Designing a minibinder against a DUF3575 domain-containing protein

This site on a DUF3575 domain-containing protein poses a problem of mixed chemistry: its strands display greasy and aromatic side chains, interspersed with polar groups that lose their water when covered. The binder that has to cover them is a 76-residue minibinder with three helices.

Target sequence: MKKIMLILLFLSFILNGHAQDETNKLKLHSISLAPLNLYFANRDGGFVVNLDVGFNYGKHIFKVYAGQGSQFKINFIGEAIQDSFDEYNIMYGRELQINEWLHIDFFGGLGFFNFKYDENSRREYTKGSVGLPLQSKIRFNINKNVALGLQLHSNINSATSIYQPGIFVQWRL

Starting binder: DPPSSDDLRRLVDDAFRALRRLRDDDDDDDDGDPSSPPSLAISAFDALFRLHFVIIEALENGDPDVVADIVRRLLA

Folding the sequences together gives this model.
């Protein structure tokens, strides 16, 4: 009860601050693609791809993120299966300019994390979890509309926490 | 074996100190090589990477005060 009232008061304060001009509207900010990253978990690792779409409200960046990964597994005699996961997140963050060409971006949020695995004989099990994504980027602006860089994306969850170092390409609008 | 709250705070302070050096607009960069973009990028990566994992550690250990401090300093 009291927590809900505090949230409403906080939102009311933010909304009052935006009653100025048209530049304080939610706008499409960016699209980012990580075409081939690695991930590491407690017991395995593999490849992952992810995509996000960002929207800004002033300095506040909100992202919708989707990612999918599969472990590498070497085929042997017998039943080798690949573990896989999907994650779908809503994230908030800020961008920090170091200089004209170098930026640091930092995001966190909430999402759904789905882990698929097979224990032995082609029995597929799925475990879903709420996930806590955390993402850090070093961004190099090539021009006004294109950036690339290095990102580290982590997801803390009860199914299998993952850590994804890699590269990204970003189209900025 | 879990890190203490004091250990995490020291790591946070070190990471933000490194970030502040990167953002220092004081153009006394004869010690640094300002025409050396890879060195600056490596320093930025090191600082950000350290901060990223300190936040992870604080979240896993359930230390909300450390996380709140980091968020506050990032948003400032």

All structures and changes in binding here come from computation, not measurement. Each mutant makes its substitutions in the parent sequence, meaning the best binder so far.

1. Q: Glu60, in binder helix 2, hydrogen-bonds to target Tyr163. Does Glu60 to Met favour or disfavour predicted binding? A: It does neither, and the parent sequence stays. Methionine gives up the hydrogen bond and only grazes target Ile156, suggesting that the bond contributes little.

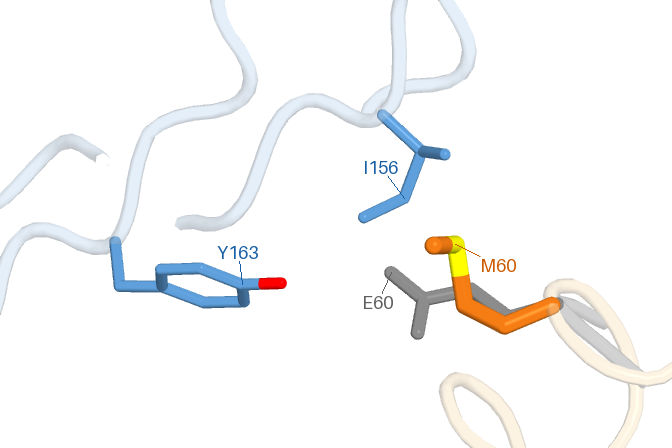
Glu60 to Met near target Ile156 and Tyr163, with the old side chain gray, the new one orange and target residues blue. Only one of the repeated predictions is pictured each time, with dashes for its possible hydrogen bonds; a bond that most other predictions lack is treated as absent in the text.

2. Q: Pro37, in helix 2, rests against target Trp101. Is the Pro37 to Leu mutant expected to bind more tightly or more loosely than the parent sequence? A: More loosely, so it is dropped. The mutant cannot be placed reliably on the target. Proline's compact ring may suit the flat indole, or help shape this end of the helix.

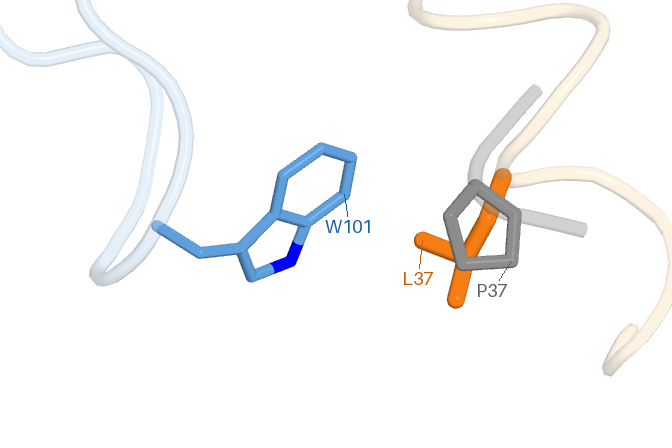
Pro37 to Leu, overlaid on the parent's pose beside target Trp101.

3. Q: Ile56, in helix 2, contacts target Leu134 and Ile156. In which direction does Ile56 to Asn push predicted binding? A: Downward, and isoleucine stays. The new contacts are uncertain, but a polar amide would probably shed water here without finding partners on these hydrocarbon side chains.

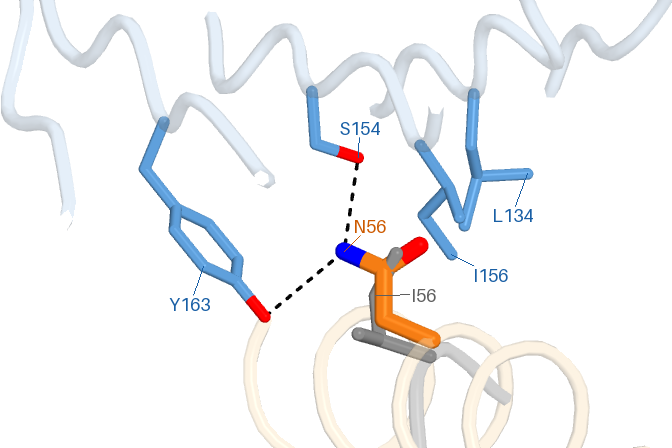
Ile56 to Asn among target Leu134, Ser154, Ile156 and Tyr163.

4. Q: Phe53, in helix 2, lies against target Leu152 and Tyr163, while Leu75, in helix 3, meets target Arg94. Is modelled binding worse or better with Phe53 to Arg plus Leu75 to Gly? A: Worse, and neither is kept. No dependable structure emerges. Arginine brings charge to a greasy contact, while glycine removes a side chain and may loosen the helix; either could be responsible.

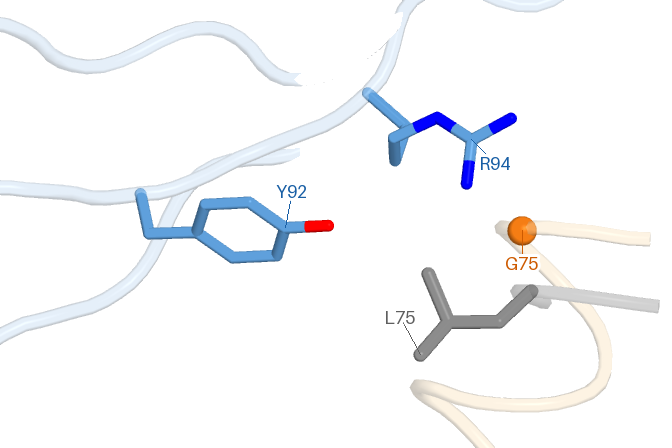
Leu75 to Gly beside target Tyr92 and Arg94.

5. Q: In helix 2, Leu48 touches target Ile104, Phe106, Ser136 and Lys137. Binder His52 sits against target Leu134, Gln135, Ser136 and Leu152, hydrogen-bonding to Ser136 and Ser154. Is predicted binding enhanced by Leu48 to Gln plus His52 to Phe? A: No, it is greatly diminished, and the pair is discarded. The binder's placement is unresolved. Phenylalanine cannot reproduce histidine's bonds to the serines, though glutamine's polarity may also cost something.

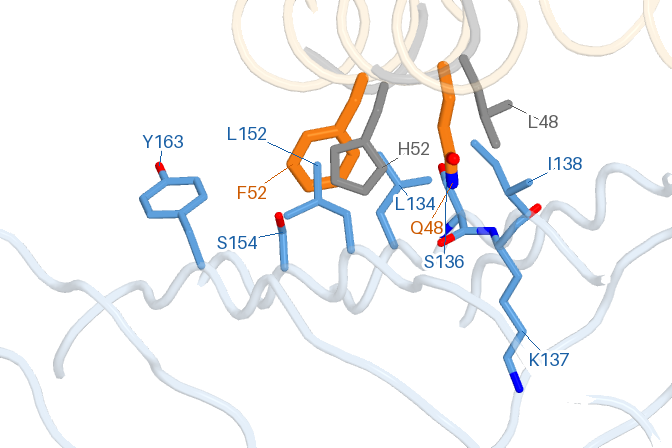
Leu48 to Gln and His52 to Phe, overlaid on the parent's pose near target Ser136, Ile138, Leu152 and Ser154.

6. Q: Binder His52 bonds to the target serines, and binder Leu75 leans on target Arg94. Does His52 to Tyr plus Leu75 to Tyr favour or disfavour computed binding? A: It strongly disfavours binding, so the parent sequence stands. No new contacts can be trusted. Tyrosine can form hydrogen bonds, but at position 52 it probably reaches too far; the share due to position 75 is unknown.

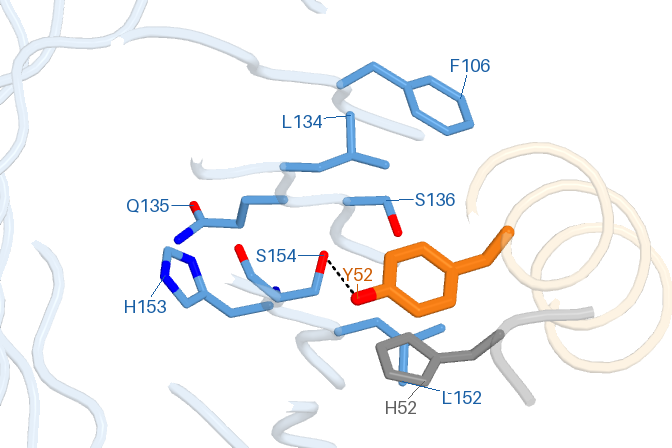
His52 to Tyr near target Leu134, Ser136, Leu152 and Ser154.

7. Q: Binder Ile56 covers target Leu134 and Ile156. Is the Ile56 to Val mutant predicted to bind more tightly or more loosely? A: Neither; it binds about as well and is not adopted. Valine keeps target Ile156 and exchanges Leu134 for Tyr163. Set beside asparagine, this suggests that nonpolar character matters more than exact size.

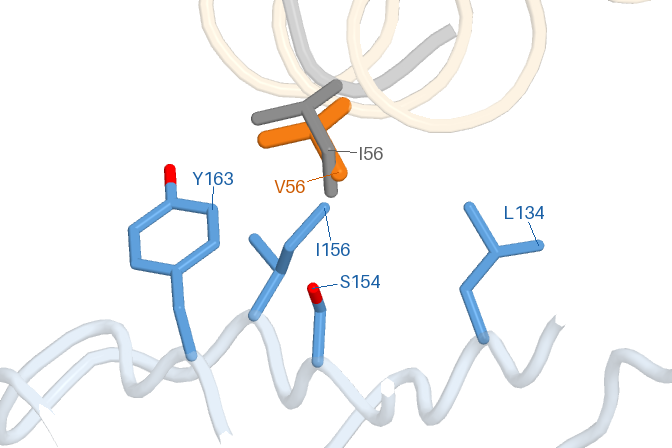
Ile56 to Val among target Leu134, Ser154, Ile156 and Tyr163.

8. Q: In helix 2, Leu40 contacts target Trp101 and Leu102, and Phe49 contacts target Leu152. In which direction does Leu40 to Trp plus Phe49 to Asp push modelled binding? A: Sharply downward, and both are left behind. The bound arrangement is uncertain. Burying aspartate's charge against leucine is a likely penalty, although tryptophan's bulk could contribute.

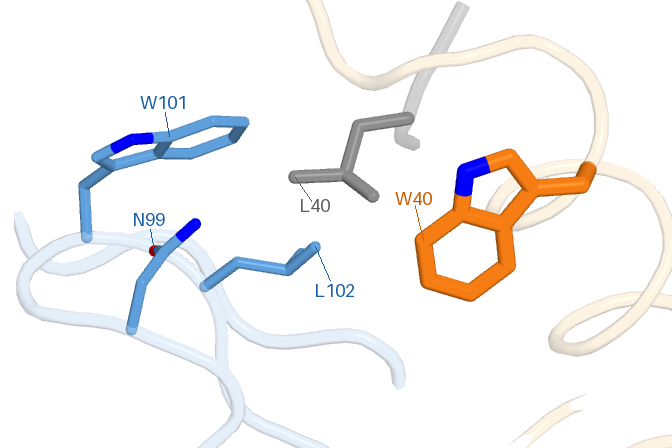
Leu40 to Trp, overlaid on the parent's pose near target Asn99, Trp101 and Leu102.

9. Q: Ala44, in helix 2, just brushes target Leu102, Ile104 and Ile138, while binder His52 engages the target serines. Is predicted binding worse or better with Ala44 to Tyr plus His52 to Tyr? A: Far worse, leaving the parent sequence unchanged. With no reliable structure, crowding at either position is only an inference. Every mutant replacing His52 fares badly, but each carries a second substitution.

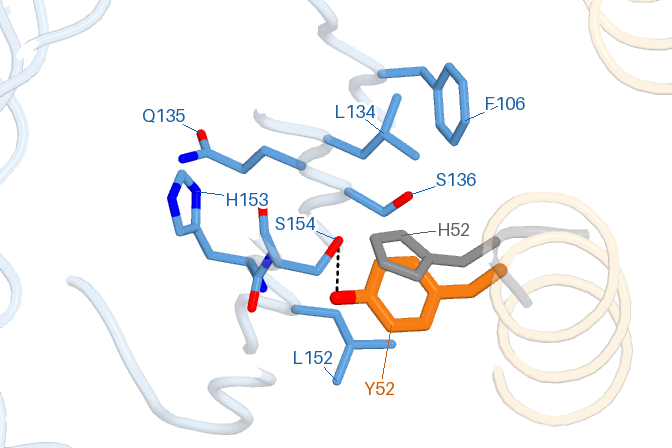
His52 to Tyr near target Phe106, Leu134, Ser136 and Ser154.

10. Q: Leu19, in helix 1, grazes target Ile104, and binder Glu60 hydrogen-bonds to target Tyr163. Is computed binding enhanced by Leu19 to Ile plus Glu60 to Gln? A: Yes, enhanced, and this mutant becomes the parent sequence. Ile19 lightly touches target Leu96, while Gln60 trades the hydrogen bond for contact with target Ile156. Better packing at either position may explain the gain. Removing charge alone seems insufficient, since methionine at position 60 makes little difference.

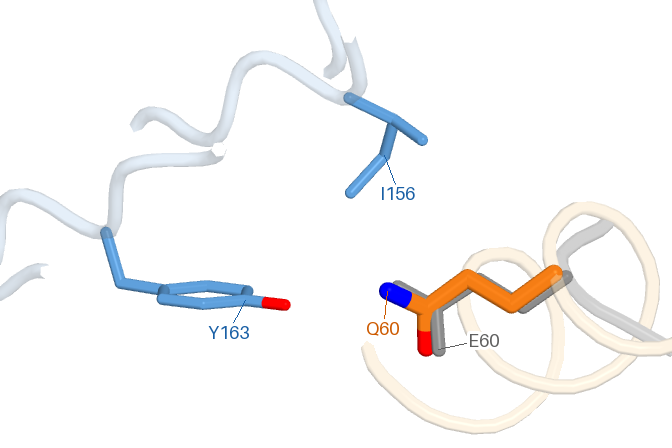
Glu60 to Gln beside target Ile156 and Tyr163.

11. Q: Binder Leu40 now nestles against target Ile98, Trp101 and Leu102. Does Leu40 to Phe favour or disfavour predicted binding? A: It does neither, so leucine stays. Phenylalanine meets the same residues, while binder Leu22 loses its contact with target Ile98. The patch seems to accept a ring without rewarding it.

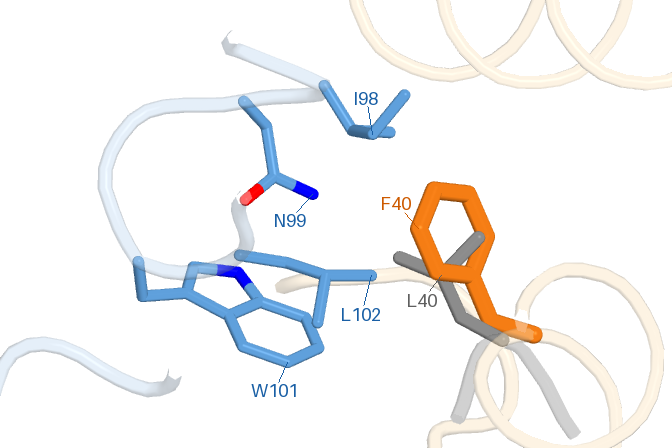
Leu40 to Phe near target Ile98, Trp101 and Leu102, with the parent overlaid on the new pose.

12. Q: In helix 2, Leu51 touches target Phe106, and Ile56 now touches target Leu134, Ile156 and Tyr163. With Leu51 to Met plus Ile56 to Thr, is binding expected to be tighter or looser? A: Much looser, and neither is retained. The mutant has no well-defined placement. Threonine resembles the tolerated valine in shape, so its hydroxyl is a suspect, but the more flexible methionine may share the blame.

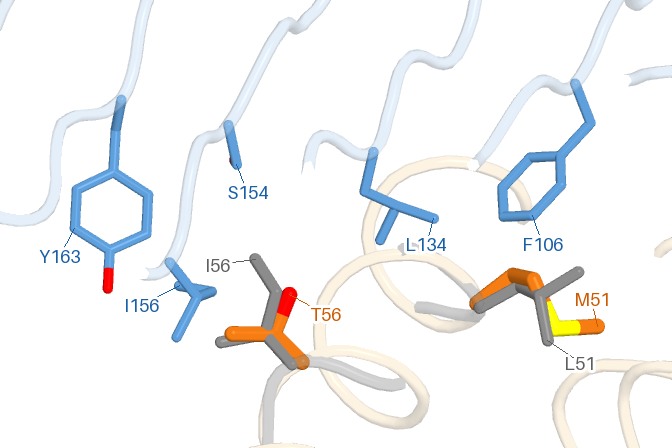
Leu51 to Met and Ile56 to Thr, overlaid on the parent's pose near target Phe106, Leu134, Ile156 and Tyr163.

13. Q: Neither Asp26, in helix 1, nor Pro64, in helix 3, touches the target consistently. In which direction does Asp26 to Ser plus Pro64 to Leu push predicted binding? A: Upward, and both join the parent sequence. Ser26 hydrogen-bonds to the backbone of target Ile98 and contacts Asn99; Leu64 still has no steady partner. Elsewhere, binder Ala44 gains target Leu102 and Ile138, and binder Leu48 swaps target Ile104 for Ile138. Binder Arg23 and Leu40 lose target Leu96 and Leu102, respectively. The new hydrogen bond may help, but so may removing a proline from helix 3.

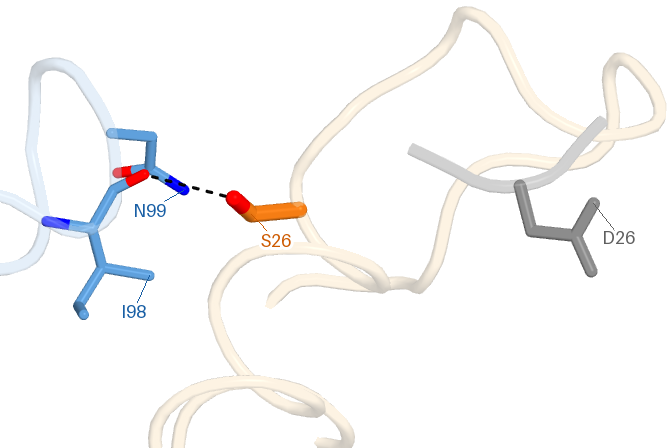
Asp26 to Ser near target Ile98 and Asn99, with the parent overlaid on the new pose.

14. Q: Binder Leu48 now presses on target Ser136, Lys137 and Ile138. Is modelled binding worse or better with Leu48 to Ala? A: Better, and the substitution is carried forward. Alanine contacts target Ile104 instead. The contacts alone do not explain the gain; perhaps a small, helix-friendly residue lets helix 2 settle more comfortably on the strands.

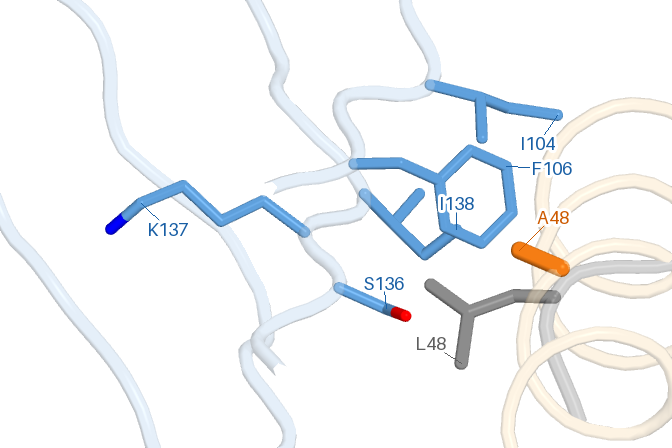
Leu48 to Ala among target Ile104, Phe106, Ser136, Lys137 and Ile138.

15. Q: Arg23, in helix 1, hydrogen-bonds to the backbone of target Gln97 and lies along Ile98. Binder Ala44 fits against target Leu102, Ile104 and Ile138. Is predicted binding enhanced by Arg23 to Tyr plus Ala44 to Arg? A: No, it is greatly diminished, and both are rejected. No trustworthy complex results. Arginine is probably too large and polar for alanine's greasy niche, and tyrosine may forfeit the backbone bond.

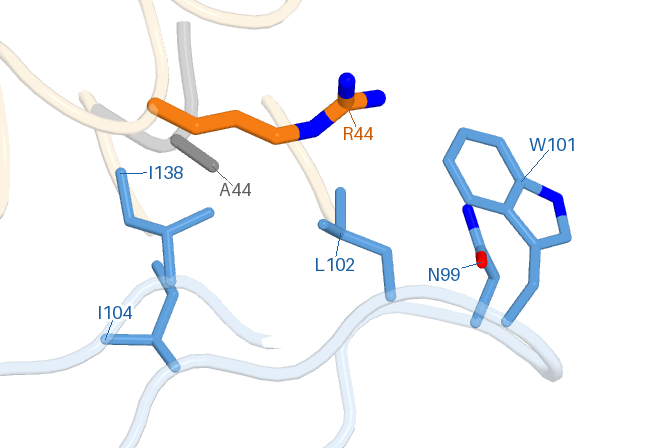
Ala44 to Arg near target Trp101, Leu102, Ile104 and Ile138.

16. Q: Binder Ile56 contacts target Leu134 and Ile156, while Leu74, in helix 3, contacts target Leu96 and Phe106. Does Ile56 to Ala plus Leu74 to Ile favour or disfavour computed binding? A: It does neither, and the parent sequence stays. Ala56 meets target Tyr163, Ile74 meets target Arg94 and Phe106, and binder Gln60 regains target Ile156. These contacts may offset the lost bulk, consistent with position 56 tolerating smaller nonpolar residues.

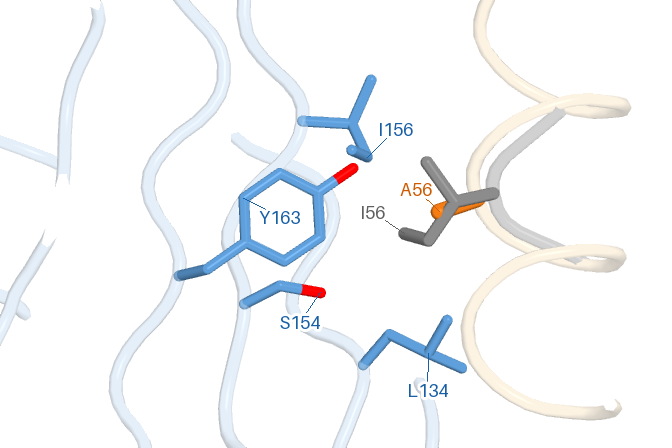
Ile56 to Ala among target Leu134, Ser154, Ile156 and Tyr163.

The best design is mutant 14, which combines Leu19 to Ile, Asp26 to Ser, Leu48 to Ala, Glu60 to Gln and Pro64 to Leu. Its predicted binding is far better than that of the starting binder, and its interface is modelled with confidence.

Final binder: DPPSSDDLRRLVDDAFRAIRRLRDDSDDDDDGDPSSPPSLAISAFDAAFRLHFVIIEALQNGDLDVVADIVRRLLA

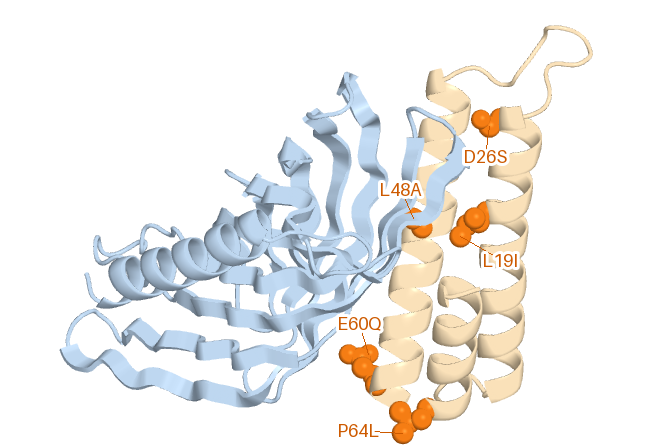
The final complex, with the target pale blue, the binder pale orange and side chains that differ from the start as orange spheres.

What does this target want? The predictions favour a mostly nonpolar face on helix 2. Binder Pro37 and Leu40 meet target Trp101, while binder Phe45, Phe49 and Phe53 cover the region around target Leu150, Leu152 and Tyr163. Within that face, His52 hydrogen-bonds to target Ser136 and Ser154 and appears worth preserving. Alanine is favoured at position 48, and probably at 44, both facing target Ile104. Position 56, by target Leu134 and Ile156, appears to need a nonpolar side chain, with some freedom in size.

At the edges, the favoured design uses polar Arg23 and Ser26 to hydrogen-bond to the target's Gln97 backbone and Asn99, respectively, while binder Leu74 and Leu75 cover target Tyr92, Arg94, Leu96 and Phe106. The predictions argue against leucine at 37 and polar groups at 56. Less certainly, because the evidence comes from paired substitutions, they also discourage bulk at 44, charge at 49 or 53, and larger aromatic rings in place of His52.